# Editing a minibinder against a bacterial four helix bundle protein

The target is a bacterial four helix bundle protein.

Target sequence: MEYLDKIKSFEDLVVWKKSMVLTKEVYLLTRTFPDDERFSLTNQIRRAVISIPSNIAEGFGRHSDKDYLHFLYISRGSLYELKTQLYIARALSYLPTKKNKVDELLLEVGKLLNGTIRKIKDGLDYNLCD

Starting binder: SLAEEKRLKKAIRQLTTIAAKGAKELATNLEDFNDEQFLKYLDQVLELLEEIQKSKGKITKKEIEKKIKEIMEDIKSQ

Predicted structure:
Amino acid sequence: MEYLDKIKSFEDLVVWKKSMVLTKEVYLLTRTFPDDERFSLTNQIRRAVISIPSNIAEGFGRHSDKDYLHFLYISRGSLYELKTQLYIARALSYLPTKKNKVDELLLEVGKLLNGTIRKIKDGLDYNLCD
Amino acid sequence: SLAEEKRLKKAIRQLTTIAAKGAKELATNLEDFNDEQFLKYLDQVLELLEEIQKSKGKITKKEIEKKIKEIMEDIKSQ
């Protein structure tokens, strides 16, 4: 019997899976960063990207939708932390200026996260109005 | 010079840490935070990065924190 046999939609699993792909691609991308700048920036980027799926999974373990929403907001925080770090890295010429796989995944994960957040918020707001 | 390069690297590292934390706080705590607000935040952060580069890192950590806080308050008021 799985700990996550509480209902999570298939879409919630998709956002987690996509964030794991993003994590892999960010690890690969940051291997090319300059050695003397990368020890702090590379480490910070990798910590931020790991936090995205970690907080989604933490939400899966919660029984209330309010707790689940809390962890989804934390995960969204880590997504924008990562985006800021990557945009600064691009401005420093550590990354190409053209879109890459990571940029596509950031957009996709962001859309999936916000969709899941909206769905859960709407469910909570409906219950409060009743 | 080497001293200026070290000062610049330190300031850029400080900006990155503080700005990334700011973006995290905005996206965690503002329920309707969106990409339009993030792009406005990012534009101002990147302007600060340019200022830091031009001054070769002549900026204190406290000054960076103050500027990022001001940017965050501007975003929250929208």
């Amino acid at each position: 019997m799985e700990y996550l046999d509480k209902i999570k939609s298939f879409e919630d699993l998709v956002v987690w899976k996509k964030s794991m792909v993003l994590t892999k691609e960010v690890y690969l991308l940051t291997r090319t960063f300059p050695d003397d700048e990368r020890f702090s920036l590379t480490n910070q980027i990798r910590r931020a990207v790991i936090s995205i799926p970690s907080n989604i999974a933490e939400g899966f373990g919660r029984h209330s939708d309010k707790d689940y929403l809390h962890f989804l907001y934390i995960s969204r925080g880590s997504l924008y932390e990562l985006k800021t770090q990557l945009y600064i890295a691009r401005a420093l010429s550590y990354l190409p200026t053209k879109k890459n796989k990571v940029d596509e995944l950031l957009l996709e994960v962001g859309k999936l996260l916000n969709g899941t957040i909206r769905k859960i918020k709407d469910g909570l707001d409906y219950n409060l109005c009743d | 010079s080497l001293a200026e390069e070290k000062r610049l690297k330190k300031a850029i590292r400080q900006l990155t840490t503080i700005a990334a934390k700011g973006a995290k706080e905005l996206a965690t705590n503002l329920e309707d935070f969106n990409d339009e607000q993030f792009l406005k935040y990012l534009d101002q952060v990147l302007e600060l990065l340019e200022e830091i580069q031009k001054s070769k890192g002549k900026i204190t950590k406290k000054e960076i924190e103050k500027k990022i806080k001001e940017i965050m308050e501007d975003i929250k008021s929208q």

The structures were modeled, not measured, so every effect on binding is a prediction.

## 1. Position 28

With p.Thr28Ile in the binder's first helix, predicted binding was essentially unchanged. Threonine had rested against target Ile74, and isoleucine reached Gly77 as well. The extra nonpolar contact brought no clear benefit, so the starting design remained the incumbent, the best design so far.

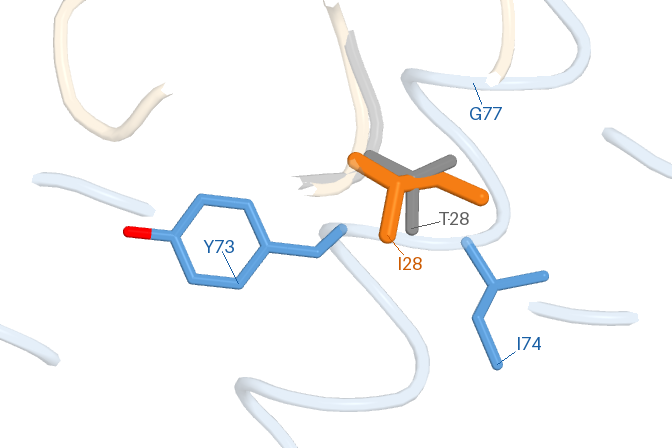
The p.Thr28Ile edit near target Tyr73, Ile74 and Gly77, with the old side chain gray, the new one orange and target residues blue. Only one of the repeated predictions is pictured each time, with dashes for its possible hydrogen bonds; the discussion ignores those that don't recur across predictions.

## 2. Position 13

The first-helix mutant p.Arg13His scored about level with the incumbent and was not kept. Arginine had hydrogen-bonded to target Ser40. Histidine still touched that serine but bonded to Glu37, apparently an even exchange of polar partners.

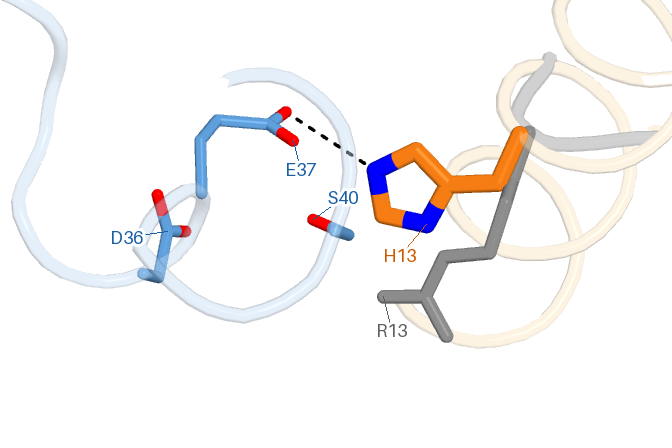
The p.Arg13His edit beside target Asp36, Glu37 and Ser40.

## 3. Position 31

In the loop after the first helix, p.Glu31Thr was predicted to bind more weakly. Threonine preserved the backbone hydrogen bond to target Arg76 but, being neutral, gave up the salt bridge to Lys121. Binder Leu42 gained target Thr84 while binder Phe38 lost Tyr87, so the cost need not have come from charge alone.

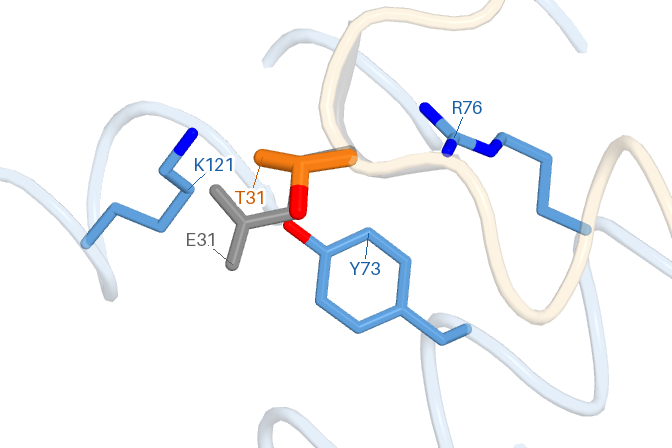
The p.Glu31Thr edit with target Tyr73, Arg76 and Lys121.

## 4. Position 27

The mutant p.Ala27Val, late in the first helix, scored far below the incumbent. Valine still lay against target Arg76 and Tyr80, but the backbone hydrogen bonds from binder residues 27 and 30 to Arg76 disappeared, and packing shifted elsewhere. The branched side chain probably prevented the close approach that alanine allowed.

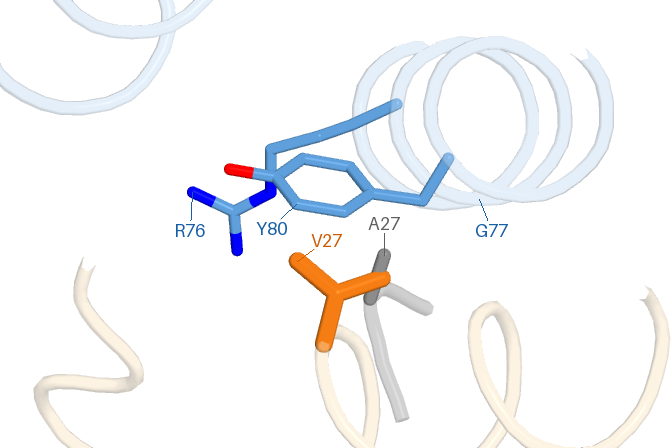
The p.Ala27Val edit among target Arg76, Gly77 and Tyr80.

## 5. Positions 19, 34 and 38

Combining p.Ala19Leu + p.Asn34Asp + p.Phe38Ala gave much weaker predicted binding, and the binder could not be placed reliably. Its first-helix Ala19 had only grazed target Thr84, and its loop Asn34 had grazed Tyr80. Second-helix Phe38 had nestled against Tyr80, Lys83 and Tyr87, making the lost ring a plausible cause, though not an isolated one.

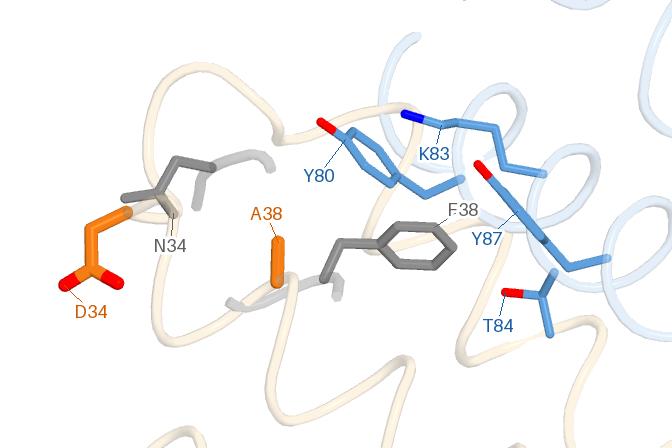
The p.Phe38Ala and p.Asn34Asp edits laid onto the earlier pose, with target Tyr80, Lys83, Thr84 and Tyr87.

## 6. Position 38

On its own, p.Phe38Leu also scored far below the incumbent, again without a dependable binding mode. Leucine is hydrophobic but lacks a broad, flat face, which suggested that the patch formed by target Tyr80, Lys83 and Tyr87 needed the ring's size and shape.

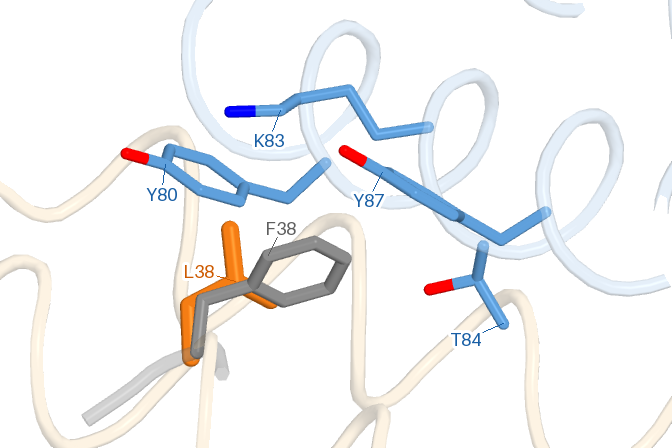
The p.Phe38Leu edit laid onto the earlier pose, with target Tyr80, Lys83, Thr84 and Tyr87.

## 7. Positions 20, 23 and 27

The first-helix mutant p.Ala20Lys + p.Ala23Pro + p.Ala27Val was predicted to bind far more weakly, and it docked differently. The alanines had fitted against the target helix that carries Arg76, Tyr80 and Thr84. Now binder Lys20 met target Ile50, binder Val27 met target Tyr27 and Leu28, and Pro23 had no stable partner. Added bulk and a helix-disrupting proline probably spoiled the original face.

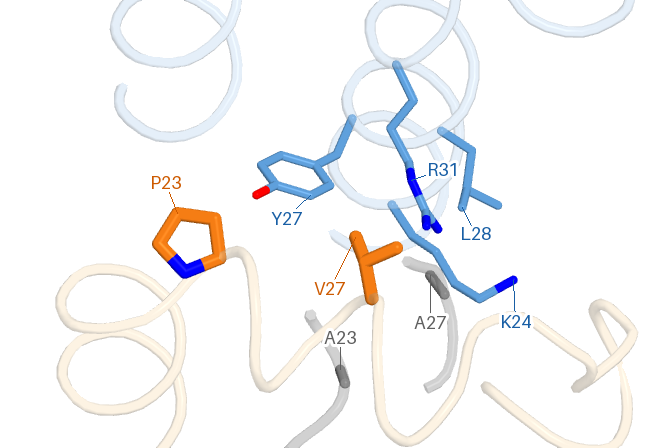
The p.Ala27Val and p.Ala23Pro edits, with the old binder laid onto the new pose near target Lys24, Tyr27, Leu28 and Arg31.

## 8. Positions 9, 24 and 31

Predicted binding weakened with p.Lys9Met + p.Lys24Arg + p.Glu31Asp. In the binder's first helix, Met9 lost the salt bridge to target Asp36, while Arg24 stayed against Gly77 and Glu81 and added a salt bridge to the latter. In the loop, the shorter Asp31 traded target Arg76 and Lys121 for a hydrogen bond to Tyr73. The losses seemed to outweigh the gains.

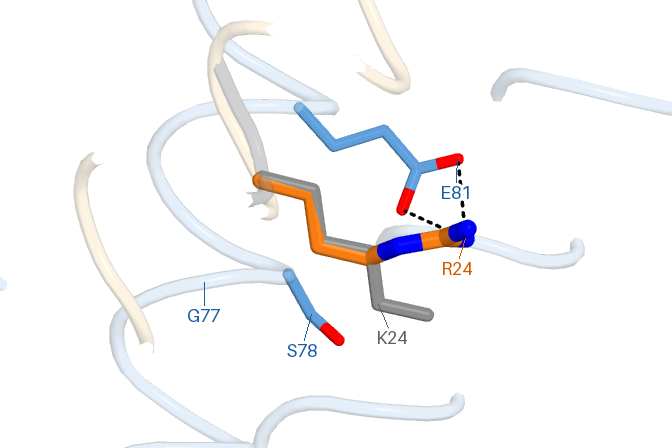
The p.Lys24Arg edit beside target Gly77, Ser78 and Glu81.

## 9. Position 9

Alone, p.Lys9Met scored far below the incumbent. Uncharged methionine could not pair with target Asp36 and merely brushed Glu37 and Tyr94. Binder Arg13 also lost its packing against Ser40, and a new salt bridge from binder Asp32 to Lys121 did not compensate. The preceding mutant's other edits may have softened this penalty.

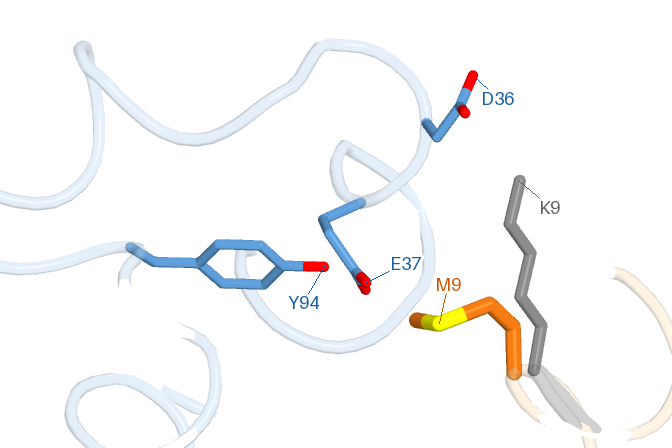
The p.Lys9Met edit near target Asp36, Glu37 and Tyr94.

## 10. Position 9

The mutant p.Lys9Asn was predicted to bind more weakly. Short, neutral asparagine found no lasting partner, and binder Arg13 again stopped packing against target Ser40. Both replacements pointed to a need for positive charge near Asp36, although the contacts did not explain why methionine cost more.

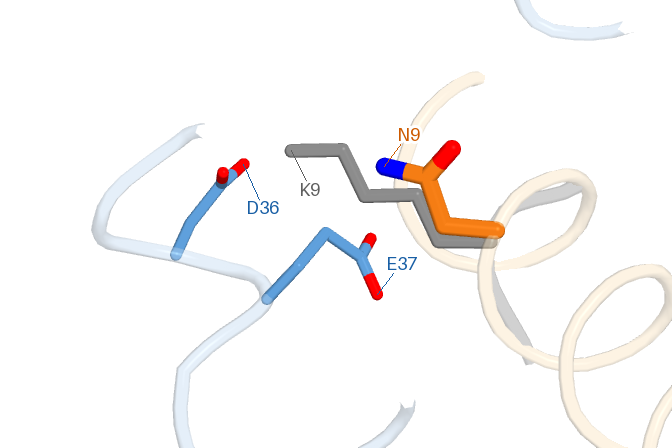
The p.Lys9Asn edit near target Asp36 and Glu37.

## 11. Position 27

With p.Ala27Phe, the design fell far below the incumbent. Phenylalanine kept the backbone hydrogen bond to target Arg76 and the contact with Tyr80, but no longer packed against Arg76. The binder's second helix gained contacts through Leu42 and Leu46 while losing the Asp35 salt bridge to target Lys83 and the Phe38 contact with Tyr87. As with valine, extra bulk seemed to unseat the interface.

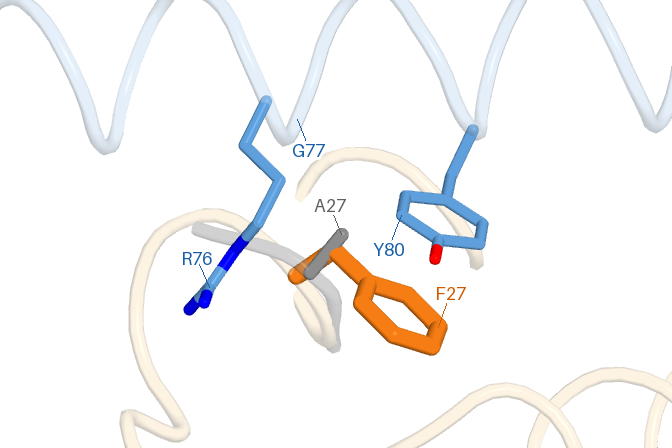
The p.Ala27Phe edit among target Arg76, Gly77 and Tyr80.

## 12. Position 28

Weaker binding was predicted for p.Thr28Tyr. The ring retained threonine's contact with target Ile74, reached Tyr73 and His70, and hydrogen-bonded to the histidine. These richer contacts did not explain the decline; perhaps the site accommodated only a moderately sized residue.

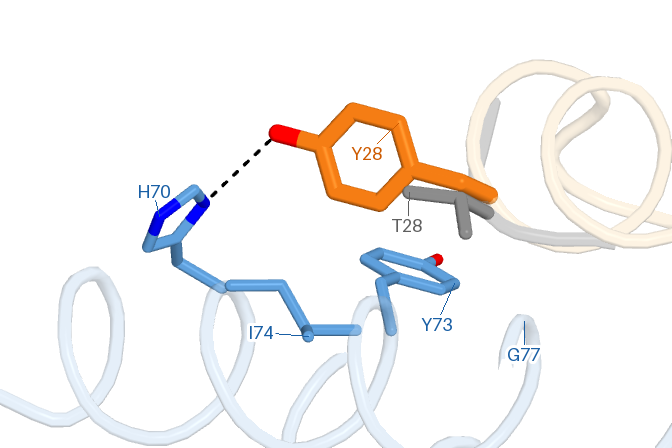
The p.Thr28Tyr edit with target His70, Tyr73, Ile74 and Gly77.

## 13. Positions 27, 28 and 41

The mutant p.Ala27Leu + p.Thr28Tyr + p.Tyr41Asn scored far below the incumbent, and its placement was uncertain. Binder Tyr41, in the second helix, had made only glancing contact with target Thr84. Crowding near target Arg76 and Ile74 would fit the earlier results at positions 27 and 28, but the edits could not be separated.

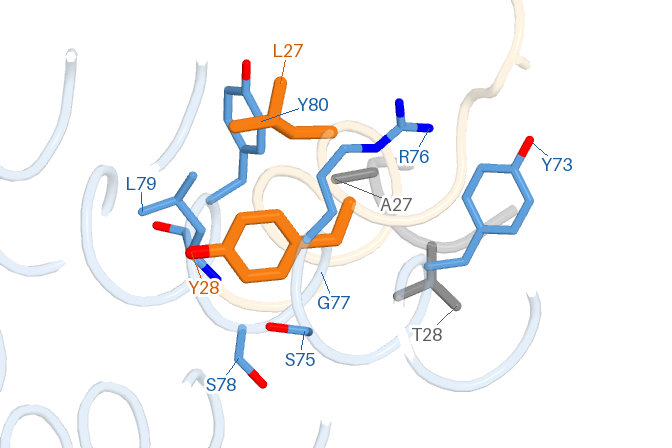
The p.Ala27Leu and p.Thr28Tyr edits laid onto the earlier pose, along target Tyr73, Arg76, Gly77 and Tyr80.

## 14. Position 23

The first-helix edit p.Ala23Ser left predicted binding about where it was and was not adopted. Serine maintained the contact with target Tyr80 and added hydrogen bonds to its backbone and to Thr84. Those bonds may have just repaid the cost of taking a hydroxyl out of water.

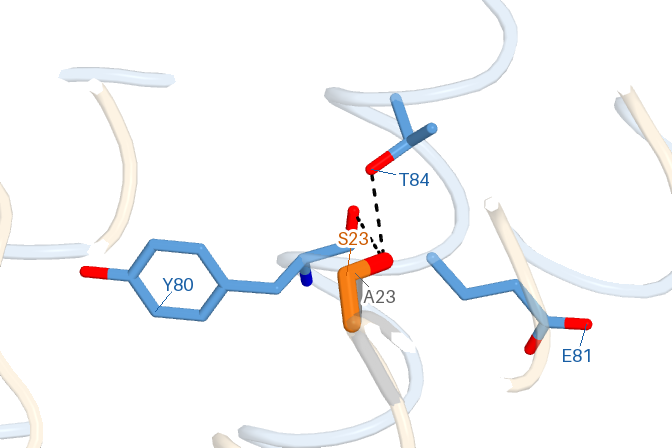
The p.Ala23Ser edit beside target Tyr80, Glu81 and Thr84.

## 15. Position 19

The mutant p.Ala19Met was predicted to bind far more weakly. Where alanine had skimmed target Thr84, methionine pressed against Thr84 and Ile88. However, binder Arg13, Ala20 and Phe38 lost their packing against Ser40, Glu81 and Tyr87, respectively, as though the longer side chain had propped the surfaces apart.

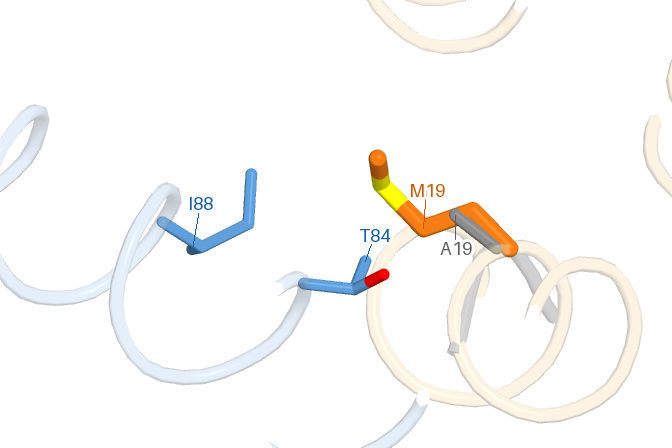
The p.Ala19Met edit against target Thr84 and Ile88.

## 16. Position 39

In the second helix, p.Leu39Met was predicted to bind more tightly, and it became the incumbent. Leucine had had no consistent target contact, whereas flexible methionine just reached Tyr87. Sulfur can sit favorably against an aromatic ring, but so light a touch only partly explained the gain.

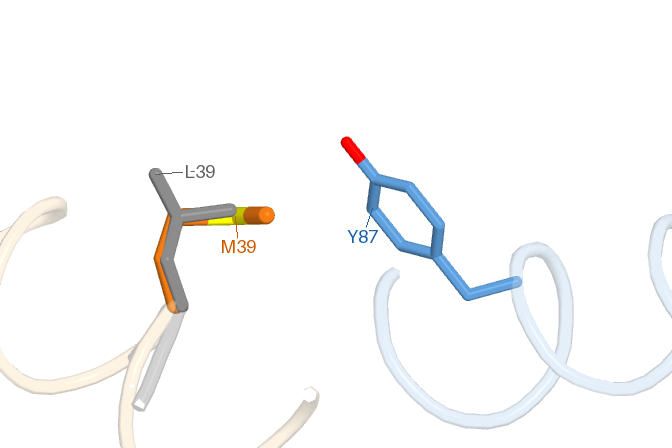
The p.Leu39Met edit near target Tyr87.

## 17. Positions 30, 31 and 42

Built on the Met39 design, p.Leu30Met + p.Glu31Pro + p.Leu42Ile scored above the incumbent and replaced it. Both loop positions kept their backbone hydrogen bonds to target Arg76, while the salt bridge to Lys121 was lost and so proved dispensable here. In the second helix, Ile42 added target Thr84 to its Tyr87 contact, Met39 settled against Tyr87, and Leu46 engaged Tyr87 and Ile88. Proline may have stiffened the loop, and the packing may have helped, but no single edit could be credited.

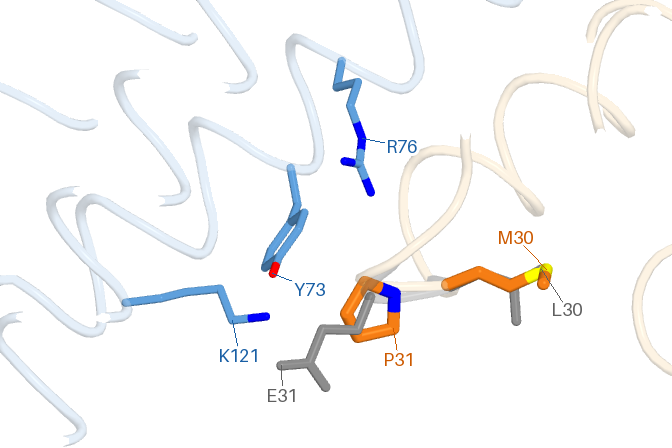
The p.Glu31Pro and p.Leu30Met edits with target Tyr73, Arg76 and Lys121.

## What this target wants from a binder

The best design carried p.Leu30Met + p.Glu31Pro + p.Leu39Met + p.Leu42Ile. It scored far above the starting binder, with a confidently modeled interface.

Final binder: SLAEEKRLKKAIRQLTTIAAKGAKELATNMPDFNDEQFMKYIDQVLELLEEIQKSKGKITKKEIEKKIKEIMEDIKSQ

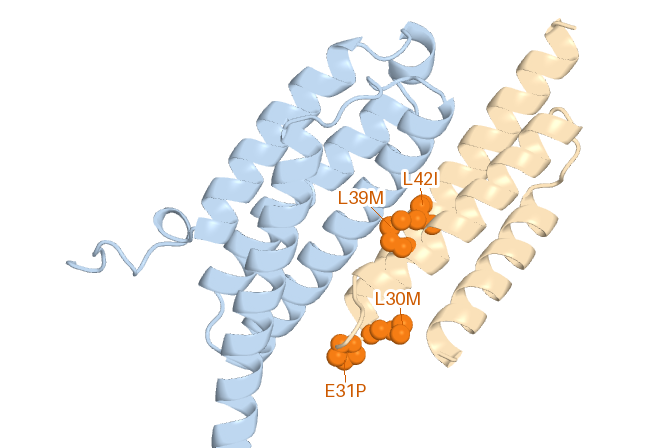
The final complex, with the target pale blue, the binder pale orange and side chains that differ from the start as orange spheres.

The predictions favored small side chains where the binder's first helix lay closest to the target: alanine at 19 and 27, alanine or serine at 23, and probably alanine at 20. Threonine or isoleucine suited position 28. They also favored Lys9 opposite target Asp36, arginine or histidine at 13 near Glu37 and Ser40, and a loop whose backbone at 30 and 31 bonded to Arg76.

On the second helix, they favored aromatic Phe38 against target Tyr80, Lys83 and Tyr87, with hydrophobic Met39, Ile42 and Leu46 gathered around Tyr87. Binder Asp35 paired with target Tyr80 and Lys83, though it was never varied.

The changes to avoid were neutralizing position 9, removing the ring at 38, and adding bulk at 19 or 27 or a tyrosine at 28. New local contacts counted for little in these models when established ones were displaced.